Engineer: The target is a ribonuclease PIN domain-containing protein from Thermoprotei: MRESLREDNKEIIVLDTAGLFIISSFTAYKNLITVSEAVEEVLDIESKKDLDLVLESGRLIVGKPSQKYVEEIIRKAREMKILEALSETDIKILALAKELSEKGYKVTIVSDDSFIHRVARELNIKTVNVKRRVTGRSLVRTYVCPVCGYKTLKRLEKCPICGSKLKATKQQKDL

The starting minibinder is: MTPEEIAAELERRYPTLESLREGFAAYRAEYEADLEKMDPDSPEFVAKVLHFMAVKRYVKEIFKRLANQ

Predicted starting complex, target first:
Amino acid sequence: MRESLREDNKEIIVLDTAGLFIISSFTAYKNLITVSEAVEEVLDIESKKDLDLVLESGRLIVGKPSQKYVEEIIRKAREMKILEALSETDIKILALAKELSEKGYKVTIVSDDSFIHRVARELNIKTVNVKRRVTGRSLVRTYVCPVCGYKTLKRLEKCPICGSKLKATKQQKDL
Amino acid sequence: MTPEEIAAELERRYPTLESLREGFAAYRAEYEADLEKMDPDSPEFVAKVLHFMAVKRYVKEIFKRLANQ
Repeated sequence: MRESLREDNKEIIVLDTAGLFIISSFTAYKNLITVSEAVEEVLDIESKKDLDLVLESGRLIVGKPSQKYVEEIIRKAREMKILEALSETDIKILALAKELSEKGYKVTIVSDDSFIHRVARELNIKTVNVKRRVTGRSLVRTYVCPVCGYKTLKRLEKCPICGSKLKATKQQKDL
Repeated sequence: MTPEEIAAELERRYPTLESLREGFAAYRAEYEADLEKMDPDSPEFVAKVLHFMAVKRYVKEIFKRLANQ
């Protein structure tokens, strides 16, 4: 990870699962990073050749946040009373972004998850919506399984994991 | 018990998709109640959060298997 990101003040784009689904929209950017959990979530749903190509070429780096930053995000999310709304992937995305930000990189997280945006705001880390890239500002809806915690941007009637009804959440748009 | 052993025990008690949904919801509620009582600055707090996330991952695989039967 660090060897590929050596330049001071270099801009880094951290992609969550939603960003990976539209990875082709980011191929013009030089410094794309994600976590392995987000890649697994995309590949659990579908084979995705553009994602594979970007990984193979080294344009997308799979990073692993240090445990120190994972713990900081867990504690921060608890203080904000939103820990249970964050998946393990979300926590690792935020931890990776925080770690890189503290190393002096200009970090932007691409996500449509309002809880990621709220935590990033508290950490003074810039976020951008996936839909803003395509359509400008919009109200983003996230669908969450209340039983197993599965999150998706797709409007599905039932959780594909456990079959529970998904619940829509209203996301804040003040980026 | 390890997270894998806990997930296996949940499946043993709740062997159908519908029963596991209810059983895991109860397990999660108990976890959240326990977490509410803990000092968030303690190392035990972070360990419990990470432990639950591991349990959830194993249960997710069980849900997938049951949904494909």

How does it sit?

Analyst: Every structure and binding effect here is computed, not measured. The binder's third helix lays Phe45, Val46, Val49, Leu50 and Met53 against the target's helical surface around Ile74, Leu83 and Ile91. Binder Arg21, Phe24 and Phe63 meet the target's loops around Val147 and Cys162, while binder Arg57 and Lys64 form salt bridges with target Glu88 and Asp44.

Engineer: What happens with Leu35 to Asn, Phe45 to Tyr and Val49 to Leu together?

Analyst: That variant ranks far worse than the start. Originally, Leu35's backbone hydrogen-bonds to target Arg78, Phe45 rests against Ile74, Arg78 and Leu83, and Val49 touches Ile74 and Leu83. Afterwards the model cannot place the binder reliably, and no single change can be blamed.

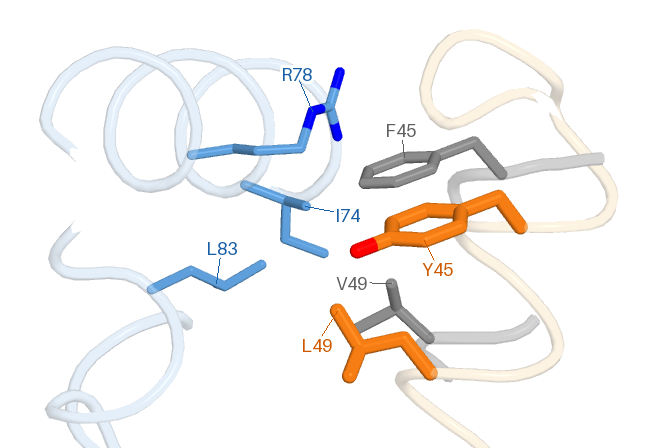
Phe45 to Tyr and Val49 to Leu near Ile74, Arg78 and Leu83, with old side chains gray, new ones orange and target residues blue. The close-ups each come from a single predicted structure, whose polar contacts are dashed; only those that persist from model to model count as bonds in the text.

Engineer: And Phe45 to Asn alone?

Analyst: By the model, it is far less likely to bind than the start. There is no dependable pose to inspect, but a small polar amide probably cannot replace a ring covering the target's hydrophobic Ile74 and Leu83.

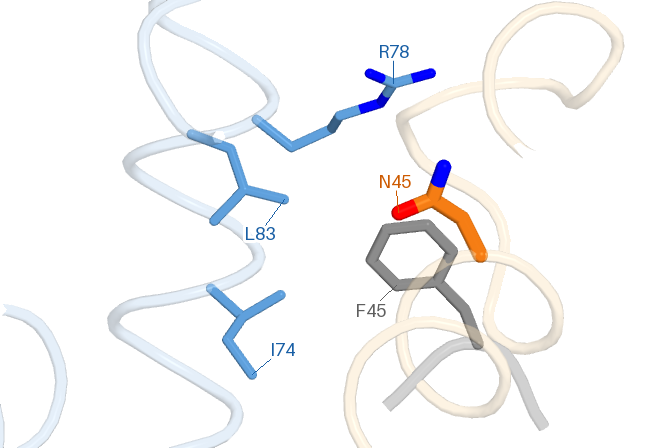
Phe45 to Asn beside target Ile74, Arg78 and Leu83.

Engineer: How about Arg21 to Met, in the second helix?

Analyst: It is predicted to weaken binding. Arginine lies against target Val147 and Ser164, whereas methionine touches Lys158 instead. Binder Leu17 also loses Cys162, and Lys64 loses Ile161, suggesting that arginine helps seat the binder on these loops.

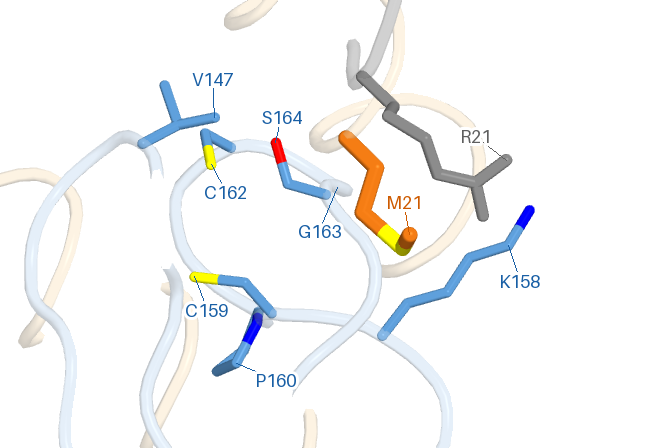
Arg21 to Met with target Val147, Lys158, Cys162 and Ser164.

Engineer: What does Met53 to Trp do?

Analyst: This variant ranks far better and becomes the running best. From the third helix, methionine reaches target Glu88 and Ile91; tryptophan keeps both and adds Val70 and Ile74. Its broad ring probably fills the hydrophobic patch more completely, outweighing the loss of contacts such as binder Val49 with target Leu83.

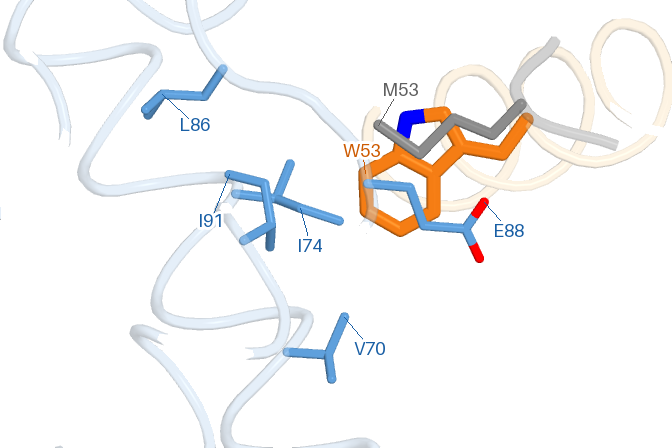
Met53 to Trp among target Val70, Ile74, Glu88 and Ile91.

Engineer: With Trp53 in place, what about Lys56 to Arg?

Analyst: The model makes it much less likely to bind. This third-helix lysine has no consistent partner, while arginine touches target Cys148. However, the backbones of binder Pro40 and Ser42 lose their hydrogen bonds to target Arg75. The charge is the same, so the bulkier tip may be shifting the binder.

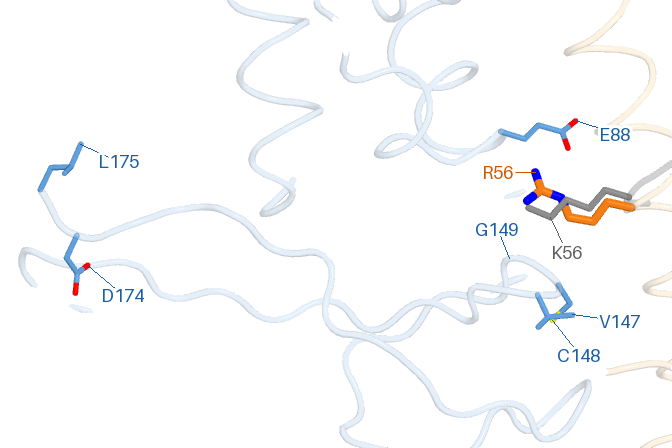
Lys56 to Arg near target Glu88, Val147 and Cys148.

Engineer: And Glu36 to Asp, in the second helix?

Analyst: It ranks about level with the running best, so Glu36 stays. Both residues hydrogen-bond to target Arg78 through the backbone, which may explain the tolerance. Aspartate sits near the similarly charged target Glu84 without evident cost.

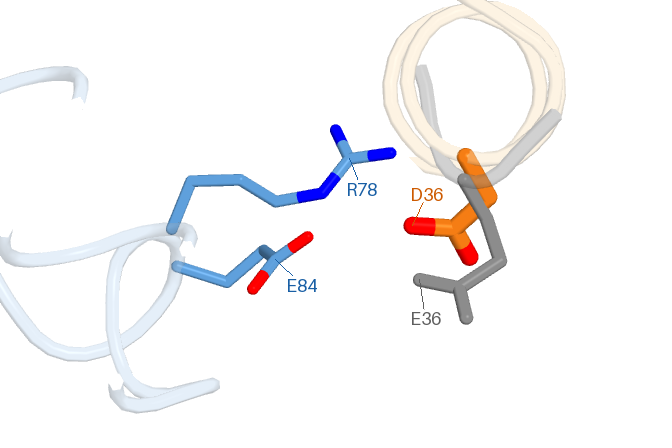
Glu36 to Asp beside target Arg78 and Glu84.

Engineer: How does Ala25 to Glu fare?

Analyst: It is predicted to strengthen binding and joins Trp53 in the running best. Alanine makes no lasting contact from the second helix, but glutamate reaches target Val147, presumably with the nonpolar part of its side chain. Binder Leu17 and Arg21 also regain target Cys162 and Ser164, respectively.

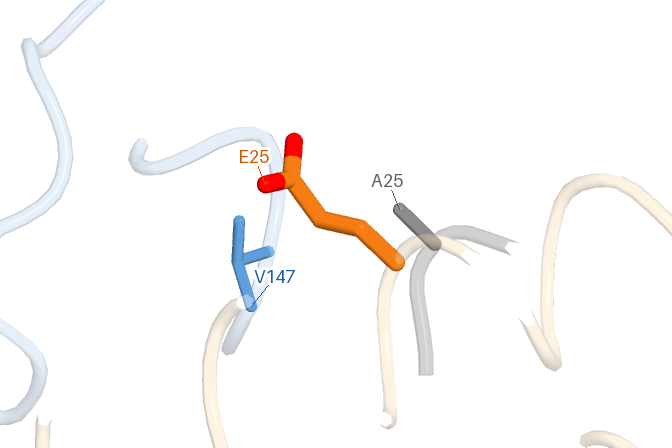
Ala25 to Glu next to target Val147.

Engineer: Suppose we combine Ile6 to Val, Pro40 to Ala and Asp41 to Lys?

Analyst: The variant ranks better, and all three changes carry forward. Position 6, in the first helix, has no regular target contact either way. In the loop before the third helix, Ala40 keeps proline's backbone hydrogen bond to target Arg75 but gives up its contact with Arg78. Lys41 only grazes Arg75, as aspartate does. These contacts don't explain the gain, and no one change can take credit.

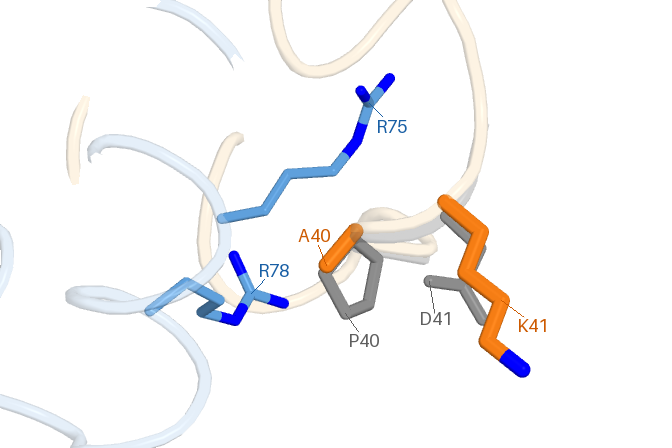
Pro40 to Ala and Asp41 to Lys near target Arg75 and Arg78.

Engineer: What about Phe45 to Tyr on its own?

Analyst: Predicted binding is weaker than for the running best. Tyrosine keeps target Leu83 and Arg78, adding a hydrogen bond to the latter, but leaves Ile74. The backbones of binder Leu35 and Met38 lose their bonds to Arg78, so the hydroxyl may disrupt an existing network.

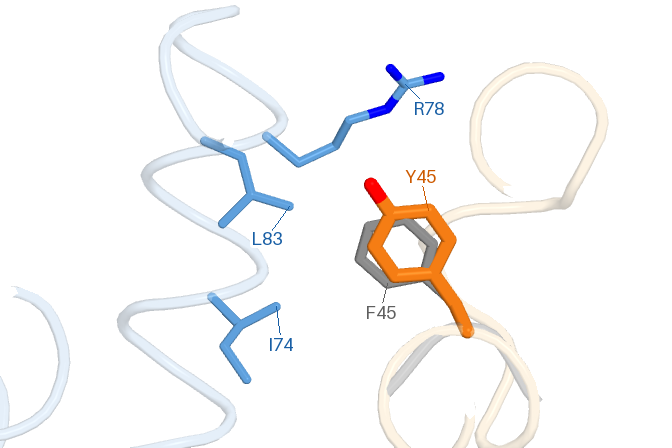
Phe45 to Tyr with target Ile74, Arg78 and Leu83.

Engineer: And Phe45 to Trp?

Analyst: That ranks far worse. Tryptophan touches the same target residues as phenylalanine, Ile74, Arg78 and Leu83, yet binder Leu35 and Glu36 lose their backbone bonds to Arg78. The larger ring may crowd that arginine out of position.

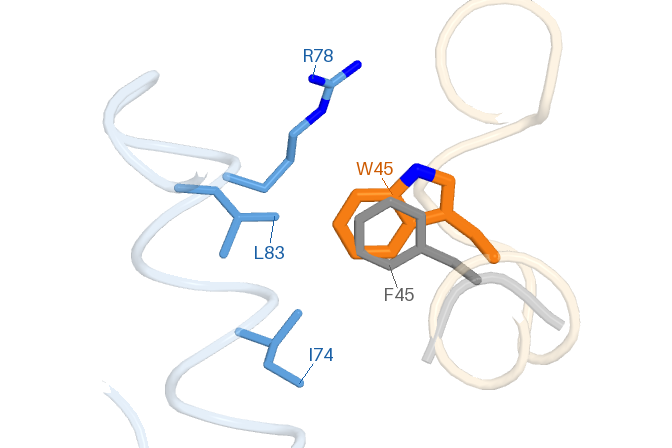
Phe45 to Trp against target Ile74, Arg78 and Leu83.

Engineer: What comes of Lys41 to Gly, in the loop?

Analyst: The variant is less likely to bind, by the model. Either residue merely brushes target Arg75, and binder Ala67 loses its distant contact with target Ile161. The local contacts offer no explanation, though glycine might make the loop too flexible.

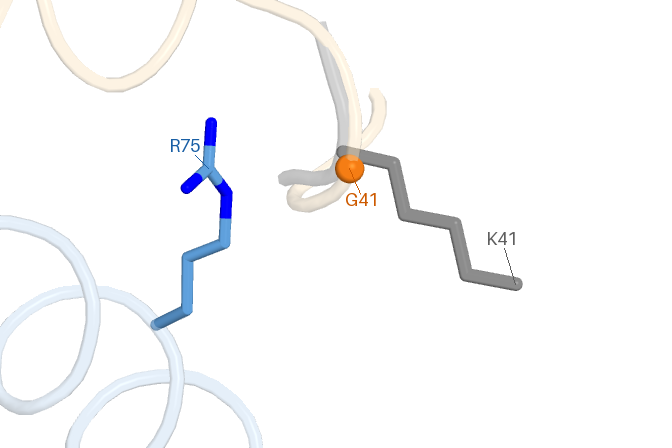
Lys41 to Gly near target Arg75.

Engineer: How about Phe45 to Gln?

Analyst: It is predicted to weaken binding sharply. Glutamine retains target Arg78 but loses Ile74 and Leu83. Backbone bonds also disappear, from binder Glu36 to Arg78 and from Ala40 and Ser42 to Arg75. As with asparagine, a polar amide seems ill suited to this hydrophobic spot.

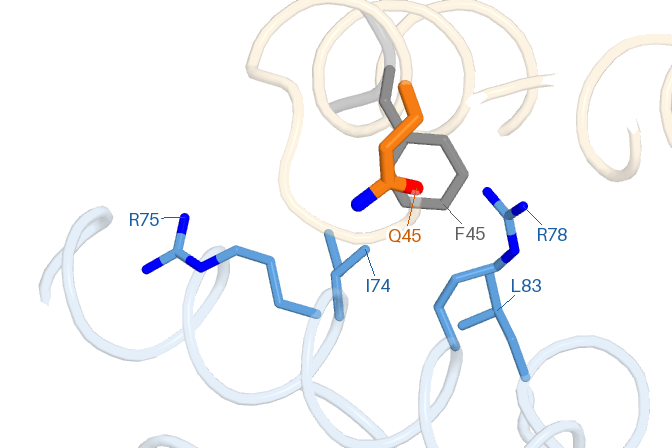
Phe45 to Gln with target Ile74, Arg75, Arg78 and Leu83.

Engineer: What if Arg21 to Ile, Glu25 to Tyr and Leu50 to Tyr come together?

Analyst: The combination ranks worse. In the running best, Arg21 lies along target Val147, Cys162, Gly163 and Ser164 and hydrogen-bonds to the Cys162 backbone; isoleucine keeps only Val147. Tyr25 touches Val147 just as glutamate does. Leu50 skims target Gln67 and Ile74, whereas Tyr50 meets Val70. Losing arginine's reach is a plausible cause, given the methionine result, but this variant doesn't isolate it.

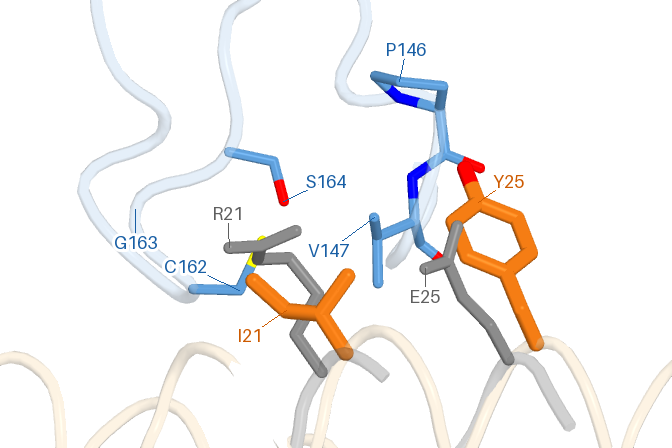
Arg21 to Ile and Glu25 to Tyr near target Val147, Cys162, Gly163 and Ser164.

Engineer: And Glu32 to Tyr, in the second helix?

Analyst: Predicted binding is essentially unchanged, so Glu32 remains. Both side chains rest against target Glu84. Removing a negative charge beside another might be expected to help, but brings no clear benefit here.

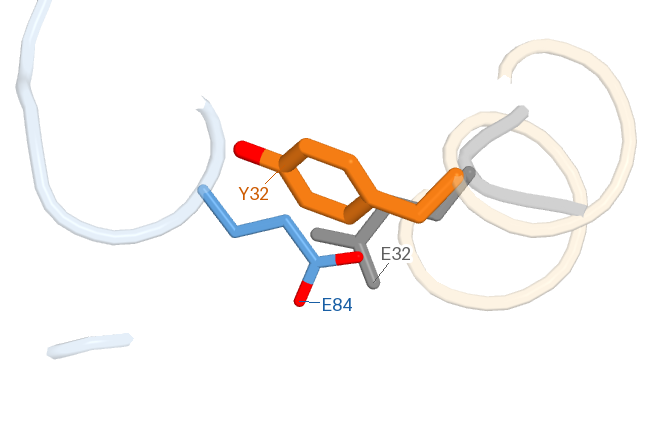
Glu32 to Tyr beside target Glu84.

Engineer: What about Arg28 to Met, Leu35 to His and Met38 to Glu?

Analyst: Together they make binding far less likely, by the model. Met28 trades arginine's hydrogen bond to the target's Pro146 backbone for contact with Val147. Positions 35 and 38 keep their backbone bonds to target Arg78, and His35 adds contact with Leu83 and a hydrogen bond to Glu84. Meanwhile, binder Arg21 comes away from Val147 and Cys162. A looser hold on the target's loops may outweigh the new contacts, though the three changes can't be separated.

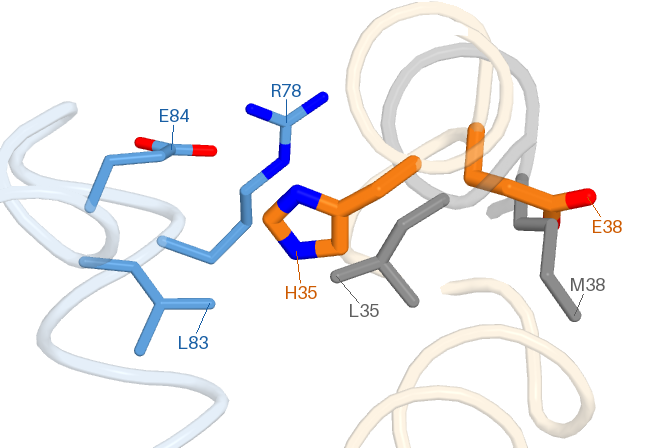
Leu35 to His and Met38 to Glu near target Arg78, Leu83 and Glu84.

Engineer: Which design comes out best overall?

Analyst: The one carrying Ile6 to Val, Ala25 to Glu, Pro40 to Ala, Asp41 to Lys and Met53 to Trp. It ranks far better than the start, and the model is confident in its interface: MTPEEVAAELERRYPTLESLREGFEAYRAEYEADLEKMDAKSPEFVAKVLHFWAVKRYVKEIFKRLANQ

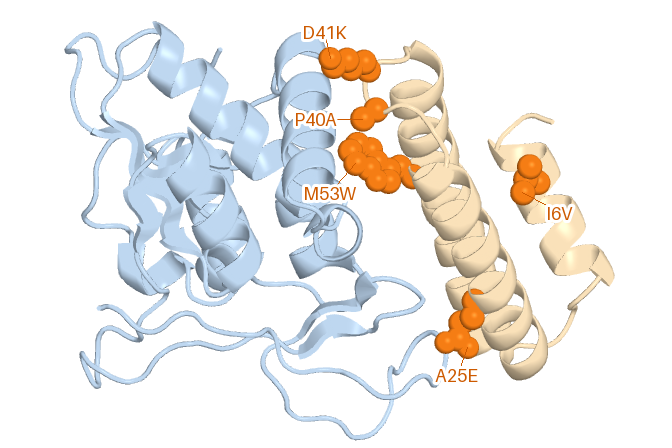
The final complex, target pale blue and binder pale orange, with side chains that differ from the start as orange spheres.

Engineer: So what does this target want from a binder?

Analyst: The predictions favor two aromatic anchors on the third helix. Position 53 benefits from tryptophan spanning target Val70, Ile74, Glu88 and Ile91. Position 45 prefers phenylalanine against Ile74, Arg78 and Leu83, with tyrosine, tryptophan and both amides all ranking lower.

At the target's loops, they favor arginine at binder position 21, reaching the Cys162 backbone, and glutamate over alanine at 25, against Val147. Arg28 bonds to the target's Pro146 backbone and Arg57 pairs with Glu88, although neither is tested alone. Positions 32 and 36 tolerate the changes tried.

The predictions argue against arginine at 56, glycine at 41, and changes that disturb the binder's backbone hydrogen bonds to target Arg75 and Arg78, even when they add a contact of their own.